# Changes to a minibinder against Darcynin

The target was the bacterial protein Darcynin: MTTTKQLNHVYFMLVKTTVIWLRLTPKERFKFLETTISPILKKHRSVKMRFFDSEAFSGHFTDVLMWETSEVKDYQFLVEELRETLFWGTYFEIVEIVPSIENAYALYYEVEPLSAA

The starting binder was: SNEERLKRAREIMEELRKKLKDPKAREYLEKAMRLAEEYVKTKSKKVAEEIEETLMKVAARLFELQDEGDEEASELIESVAMAAHLIKLIIESQ

Structure prediction before any mutation:
Amino acid sequence: MTTTKQLNHVYFMLVKTTVIWLRLTPKERFKFLETTISPILKKHRSVKMRFFDSEAFSGHFTDVLMWETSEVKDYQFLVEELRETLFWGTYFEIVEIVPSIENAYALYYEVEPLSAA
Amino acid sequence: SNEERLKRAREIMEELRKKLKDPKAREYLEKAMRLAEEYVKTKSKKVAEEIEETLMKVAARLFELQDEGDEEASELIESVAMAAHLIKLIIESQ
Repeated sequence: MTTTKQLNHVYFMLVKTTVIWLRLTPKERFKFLETTISPILKKHRSVKMRFFDSEAFSGHFTDVLMWETSEVKDYQFLVEELRETLFWGTYFEIVEIVPSIENAYALYYEVEPLSAA
Repeated sequence: SNEERLKRAREIMEELRKKLKDPKAREYLEKAMRLAEEYVKTKSKKVAEEIEETLMKVAARLFELQDEGDEEASELIESVAMAAHLIKLIIESQ
């Protein structure tokens, strides 16, 4: 069994904070993240998430969430649950989702990824 | 399902009706609840859009009360937002 045949699907989710989110106190924001978002992330542990602040660099979105998984269905199941929460469209506008595959060309040609050089 | 989303939204609005004290917020909530009854009968996307818009007015009023230091109003904002969110999901699915 080898990991070279397994694709790493990466979804860059570009989001923008809404007026509703911005008017929440820090305590209310942390409570929401702890009670609603954190449990979803823990339930779908096959999907990894990294959060990036981008407000200083863009006028169209405020943050980027990078979702990684080896199974597309795992991302889909996480998103179905996430869509039912205030995150999706009420606290954060989903500006764009960019589906990607990490180093797909290197995998196809069986060469070293550019990032490894 | 949309039927479950509407049921949950209406349950939230009933609980809000018990807790809201501000006359202006209550007026908007009562209107949203009447529109929800109309939506059950018509399934009109336009009616659903009016429900969401009206609930956002409840939220806006609660934010005004929060700015004035009303902690009870502040605690209800999430519930109003959830009701509006469930309606938004119904609208987007039509």

All structures and effects on binding described here were computed, and none was measured.

Round 1. The binder change D67Q was predicted to leave binding about the same, so the starting design remained the baseline. Asp67, on the binder's third helix, had formed a salt bridge with target Arg23, whereas glutamine found no lasting partner. New contacts may have compensated: binder Phe63 settled against target Leu24, and binder Gln66 hydrogen-bonded to target Glu28.

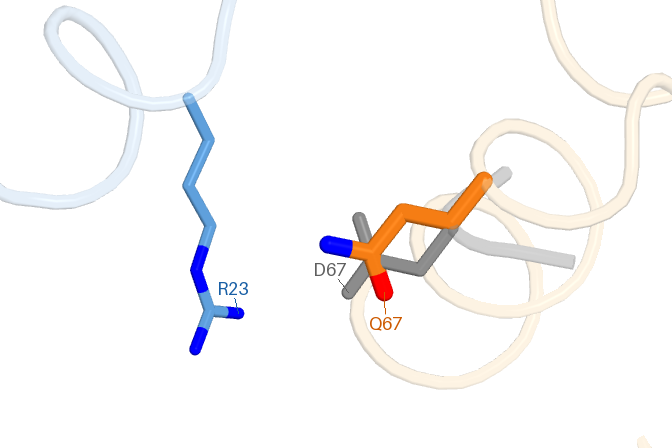
D67Q beside target Arg23, with the old side chain in gray, the new one in orange and the target in blue. In every panel, a dashed line is a polar contact in that particular model; the text counts only contacts that most of the models share.

Round 2. F63D was predicted to bind worse and was dropped. Phe63, also on the binder's third helix, had rested against target Ile20 and Arg23, with a backbone hydrogen bond to the latter. With aspartate there, the binder could not be placed reliably on the target. A short carboxylate probably could not replace the ring's broad nonpolar surface, even near an arginine.

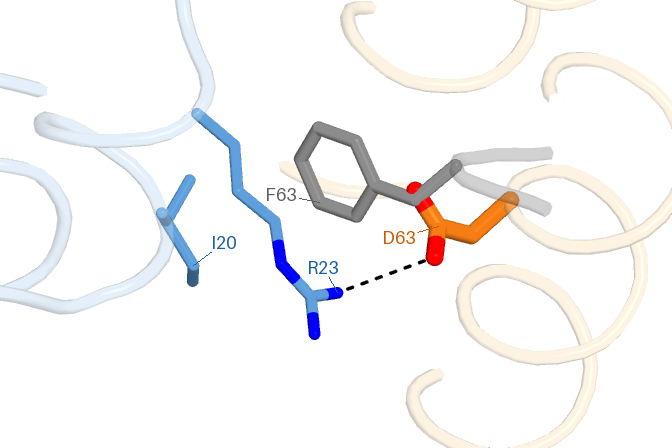
F63D with target Ile20 and Arg23.

Round 3. Q66S and H85M together brought a large predicted loss. Binder Gln66 had only grazed target Arg23 and Glu28. His85, on the binder's fourth helix, had been closely engaged with the target, hydrogen-bonding to Thr90 and the backbone of Arg83 and Thr85 while lying against Thr85 and Leu86. The variant had no dependable binding arrangement. Methionine's inability to reproduce those hydrogen bonds was a plausible cause, although neither change was tested alone.

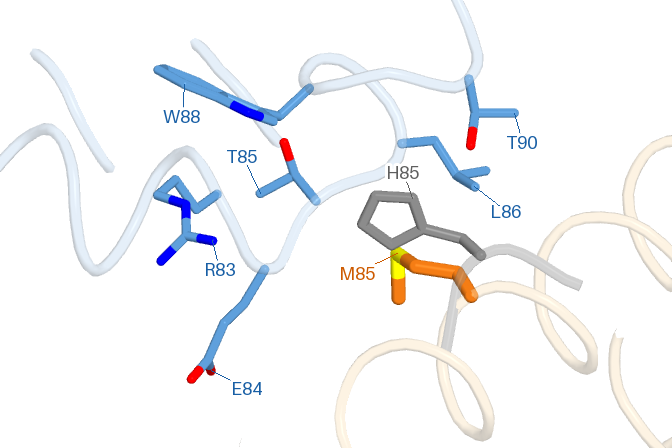
H85M among target Arg83, Thr85, Leu86 and Thr90.

Round 4. The design carrying L86F and K88R, both on the fourth helix, was predicted to bind far worse. The binder's own Leu86 had made only a glancing contact with target Glu84, while its Lys88 had donated a hydrogen bond to the backbone of target Gly89. Both replacements were bulkier, but the modelled complex was too uncertain to show whether either had disturbed the fit.

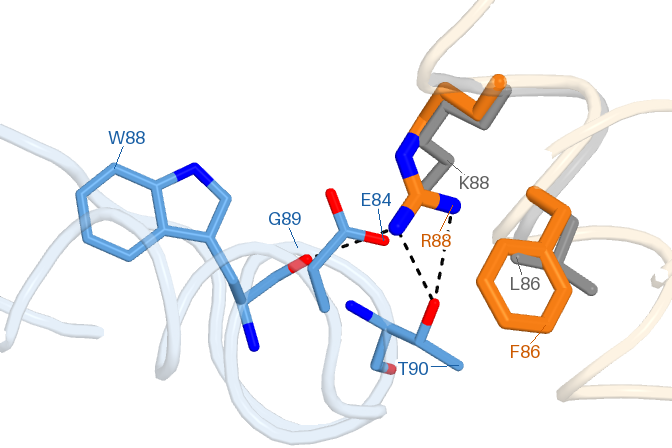
K88R and L86F with target Glu84, Trp88, Gly89 and Thr90.

Round 5. H85Y alone caused a large predicted loss and left the binder's placement unresolved. Tyrosine kept an aromatic ring, but it was longer and lacked the ring nitrogens with which histidine can donate and accept hydrogen bonds. The site around target Thr85 and Thr90 thus appeared to need closely positioned polar atoms.

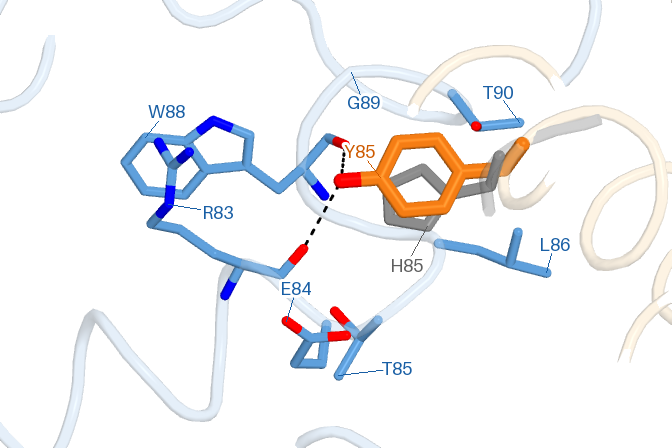
H85Y among target Arg83, Thr85, Leu86 and Thr90.

Round 6. Q66R was predicted to bind better and became the baseline. Where the binder's glutamine had scarcely reached the target, arginine formed a salt bridge with target Glu28 and a hydrogen bond to the backbone of target Arg23. Greater length and a positive charge probably allowed this third-helix position to use the nearby acidic group.

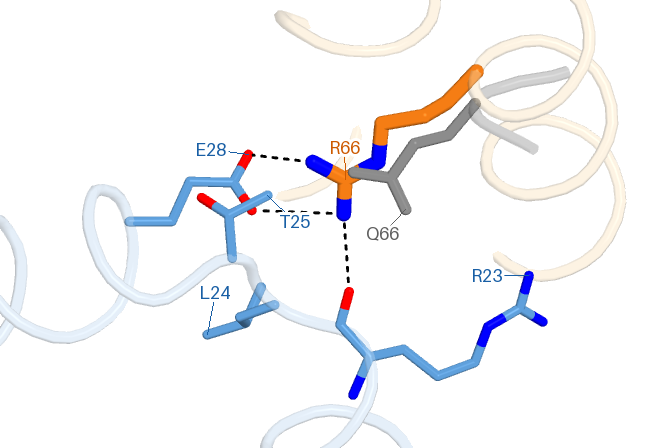
Q66R with target Arg23, Leu24, Thr25 and Glu28.

Round 7. M56E with A81L made little predicted difference, and the pair was not kept. On the binder's fourth helix, Ala81 had touched only target Leu86, whereas leucine also reached target Ile20 and Tyr91. On the third helix, binder Met56 had leaned on target Ile20, a contact that glutamate did not maintain. Opposing effects could have cancelled.

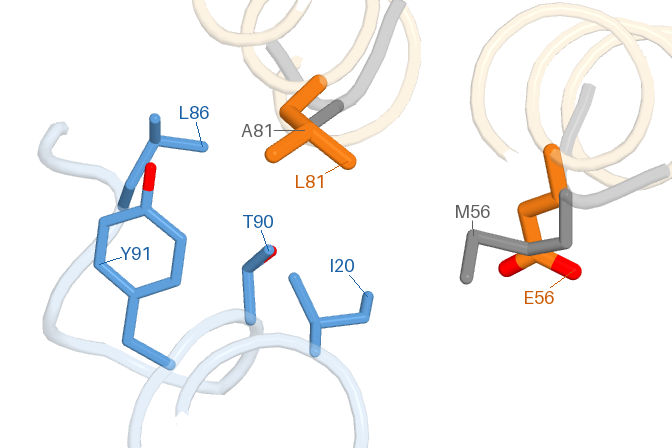
A81L and M56E with target Ile20, Leu86, Thr90 and Tyr91.

Round 8. With L89M, predicted binding stayed level and the baseline stood. This fourth-helix side chain shifted its contact from target Glu84 to target Arg83, and binder Lys88 lost its hydrogen bond to target Gly89. That bond therefore seemed dispensable, at least in this setting.

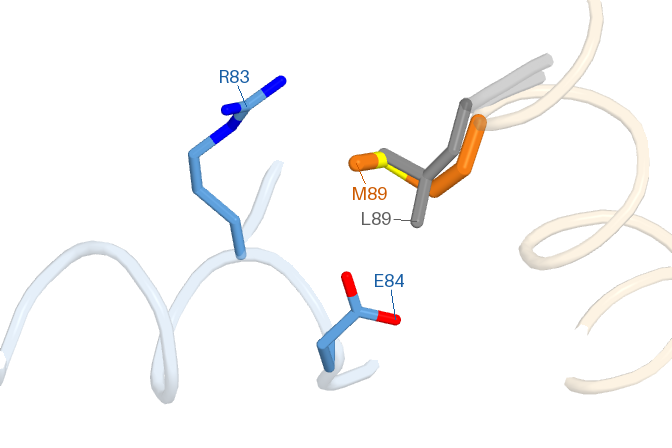
L89M beside target Arg83 and Glu84.

Round 9. Combining F63E and K88L produced a large predicted loss, with no trustworthy model of the complex. In the baseline, binder Phe63 had lain against target Arg23, and binder Lys88 had bonded to the backbone of target Gly89, which a leucine side chain cannot do. The result echoed the acidic replacement of round 2, but the loss could not be divided between the changes.

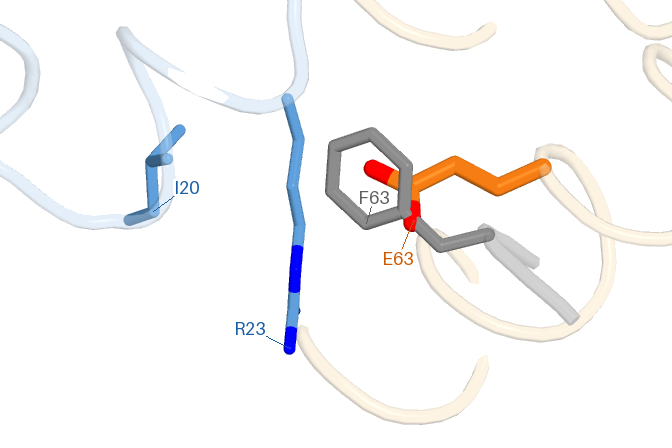
F63E with target Ile20 and Arg23.

Round 10. A81L by itself gave a predicted gain and joined Q66R in the baseline. Leucine again extended the contact from target Leu86 to Ile20 and Tyr91, presumably covering a hydrophobic patch that alanine had left partly open. Binder Ser74 also regained a hydrogen bond to target Glu28, while binder Met56 lost touch with target Ile20. The comparison with round 7 suggested that M56E had masked the benefit, perhaps by placing a charge near nonpolar surface, since the methionine contact disappeared in both rounds.

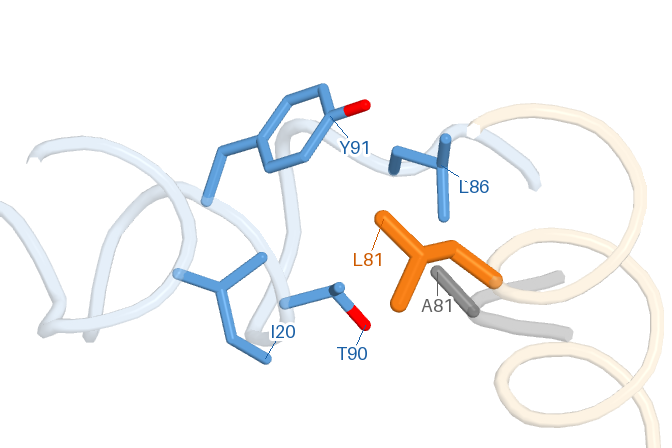
A81L with target Ile20, Leu86, Thr90 and Tyr91.

Round 11. H85Q with K88Y was predicted to bind worse. Binder Gln85 preserved much of histidine's role on the target: it touched Leu86 and hydrogen-bonded to Thr90 and the Thr85 backbone, though it exchanged the backbone of Arg83 for that of Trp88. Binder Tyr88 gave up the bond to target Gly89 without replacing it, and binder Leu81 added a contact with target Thr90. Glutamine's amide seemed a partial mimic of histidine, but either change could have caused the loss.

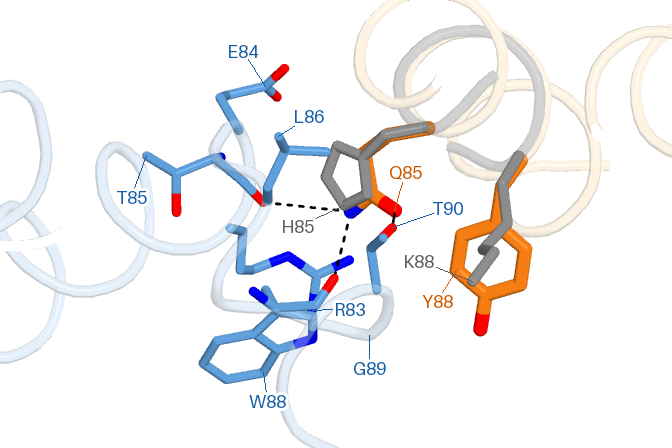
H85Q and K88Y with target Arg83, Thr85, Leu86, Trp88, Gly89 and Thr90.

Round 12. L81I led to a predicted loss, so leucine stayed. Isoleucine retained target Leu86 but no longer reached target Ile20 or Tyr91, although binder Met56 returned to Ile20. Because leucine and isoleucine are isomers, shape was the likely cause: branching next to the backbone leaves less bulk at the far end of the side chain.

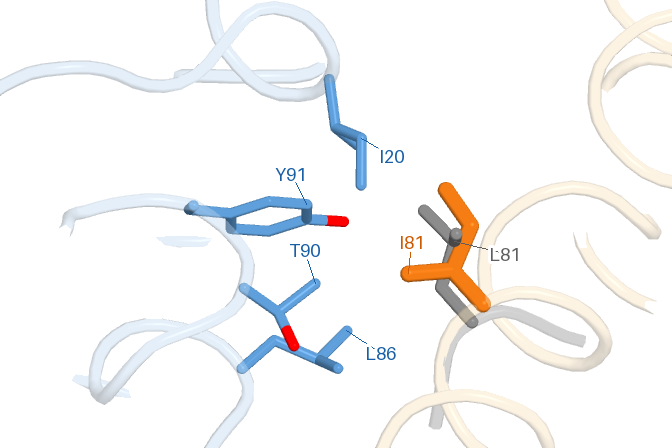
L81I with target Ile20, Leu86, Thr90 and Tyr91.

Round 13. L89Q was predicted to be roughly neutral and was not adopted. The binder traded leucine's contact with target Glu84 for a hydrogen bond to the backbone of target Arg83, and its Met56 again met target Ile20. Together with round 8, this suggested that position 89 accepted either nonpolar or uncharged polar side chains.

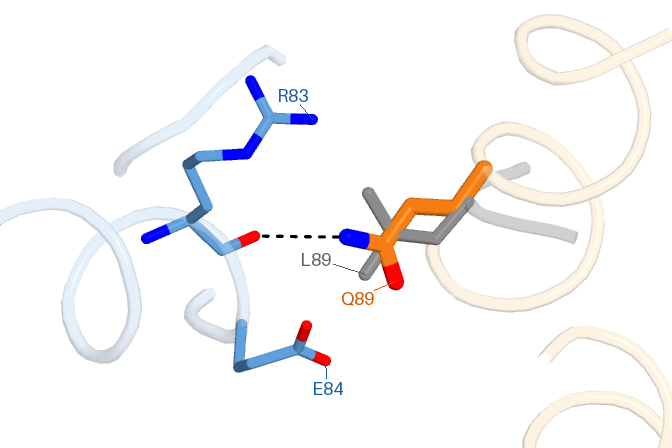
L89Q beside target Arg83 and Glu84.

Round 14. S74Q, on the binder's fourth helix, left predicted binding essentially unchanged, and serine remained. Glutamine kept the hydrogen bond to target Glu28 and also lay against that residue. The added contact may have been offset by the cost of ordering a more flexible side chain.

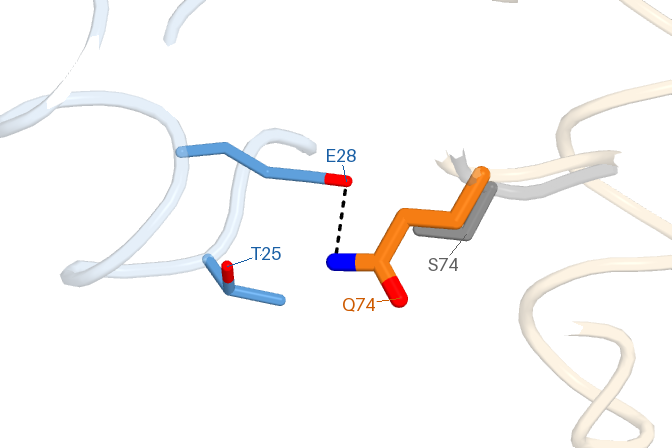
S74Q with target Thr25 and Glu28.

Round 15. R66K was predicted to bind about as well as the baseline, which kept its arginine. Lysine preserved the salt bridge with target Glu28 but not the hydrogen bond to the backbone of target Arg23. This pointed to charge pairing as the main source of the gain in round 6.

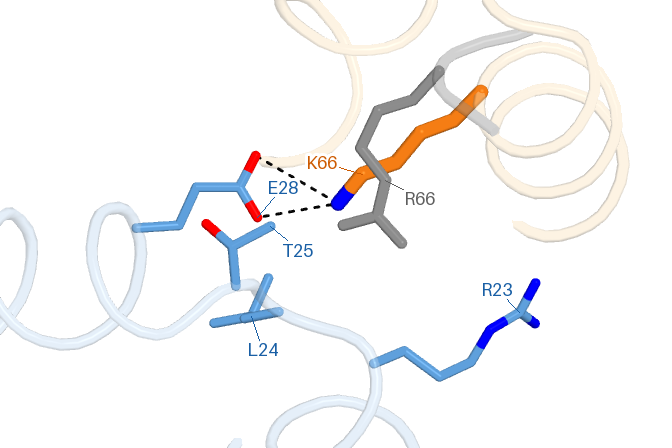
R66K with target Arg23, Leu24, Thr25 and Glu28.

Round 16. E4K and A60E together yielded a predicted gain, and both entered the baseline. Position 4, on the binder's first helix, had no persistent contact with the target before or after. On the third helix, Ala60 had also lacked a partner, but glutamate formed a salt bridge with target Arg23. That bridge was the more visible explanation, though an effect of Lys4 on overall charge or helix stability could not be excluded.

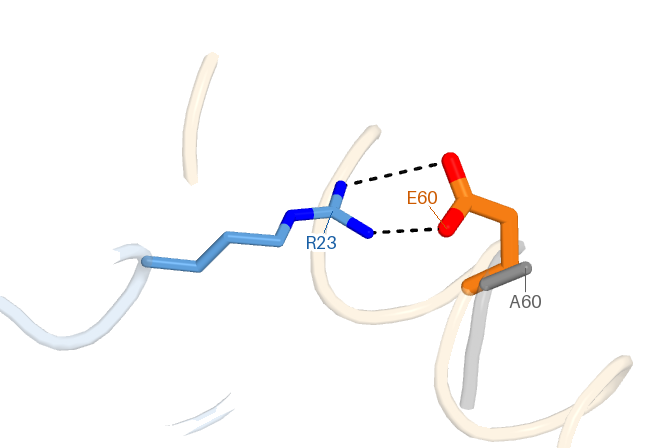
A60E beside target Arg23.

Round 17. F63L with E78Y was predicted to bind far worse and was discarded. Binder Leu63 still touched target Arg23 but missed target Leu24, which phenylalanine had reached. On the binder's fourth helix, Tyr78 rested on target Leu86 as glutamate had. Binder Ser74 also lost its bond to target Glu28, and binder Leu81 parted from target Tyr91, suggesting a wider shift in fit that could not be assigned to either change.

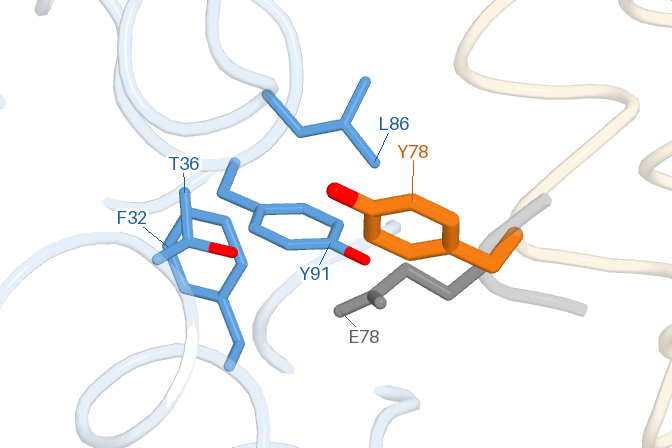
E78Y with target Phe32, Thr36, Leu86 and Tyr91.

The best design carried E4K, A60E, Q66R and A81L, had a confidently modelled interface, and was predicted to bind far better than the start: SNEKRLKRAREIMEELRKKLKDPKAREYLEKAMRLAEEYVKTKSKKVAEEIEETLMKVAERLFELRDEGDEEASELIESVLMAAHLIKLIIESQ

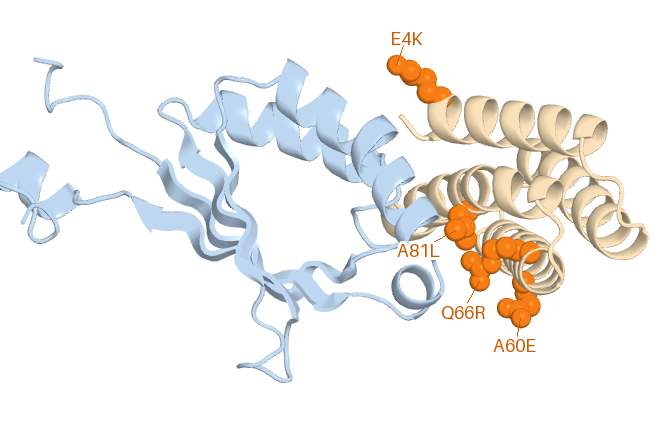
The whole final complex, with the target in pale blue, the binder in pale orange and the side chains that differ from the start as orange spheres.

Against Darcynin, the predictions favored a binder whose third and fourth helices combined close nonpolar packing with well-placed polar groups. They preferred leucine at binder position 81, spanning target Ile20, Leu86 and Tyr91, and phenylalanine at 63, against target Arg23 and Leu24. Histidine at 85 supplied hydrogen bonds to target Arg83, Thr85 and Thr90. A long positive side chain at 66 suited target Glu28, and glutamate at 60, tested only alongside E4K, complemented target Arg23. Binder positions 67, 74 and 89 tolerated the replacements tried.

The predictions argued against an acidic residue at binder position 63, tyrosine at 85, and alanine or isoleucine at 81. Less directly, through paired changes, they disfavored glutamate at 56 and supported retaining the binder's Glu78, Leu86 and Lys88.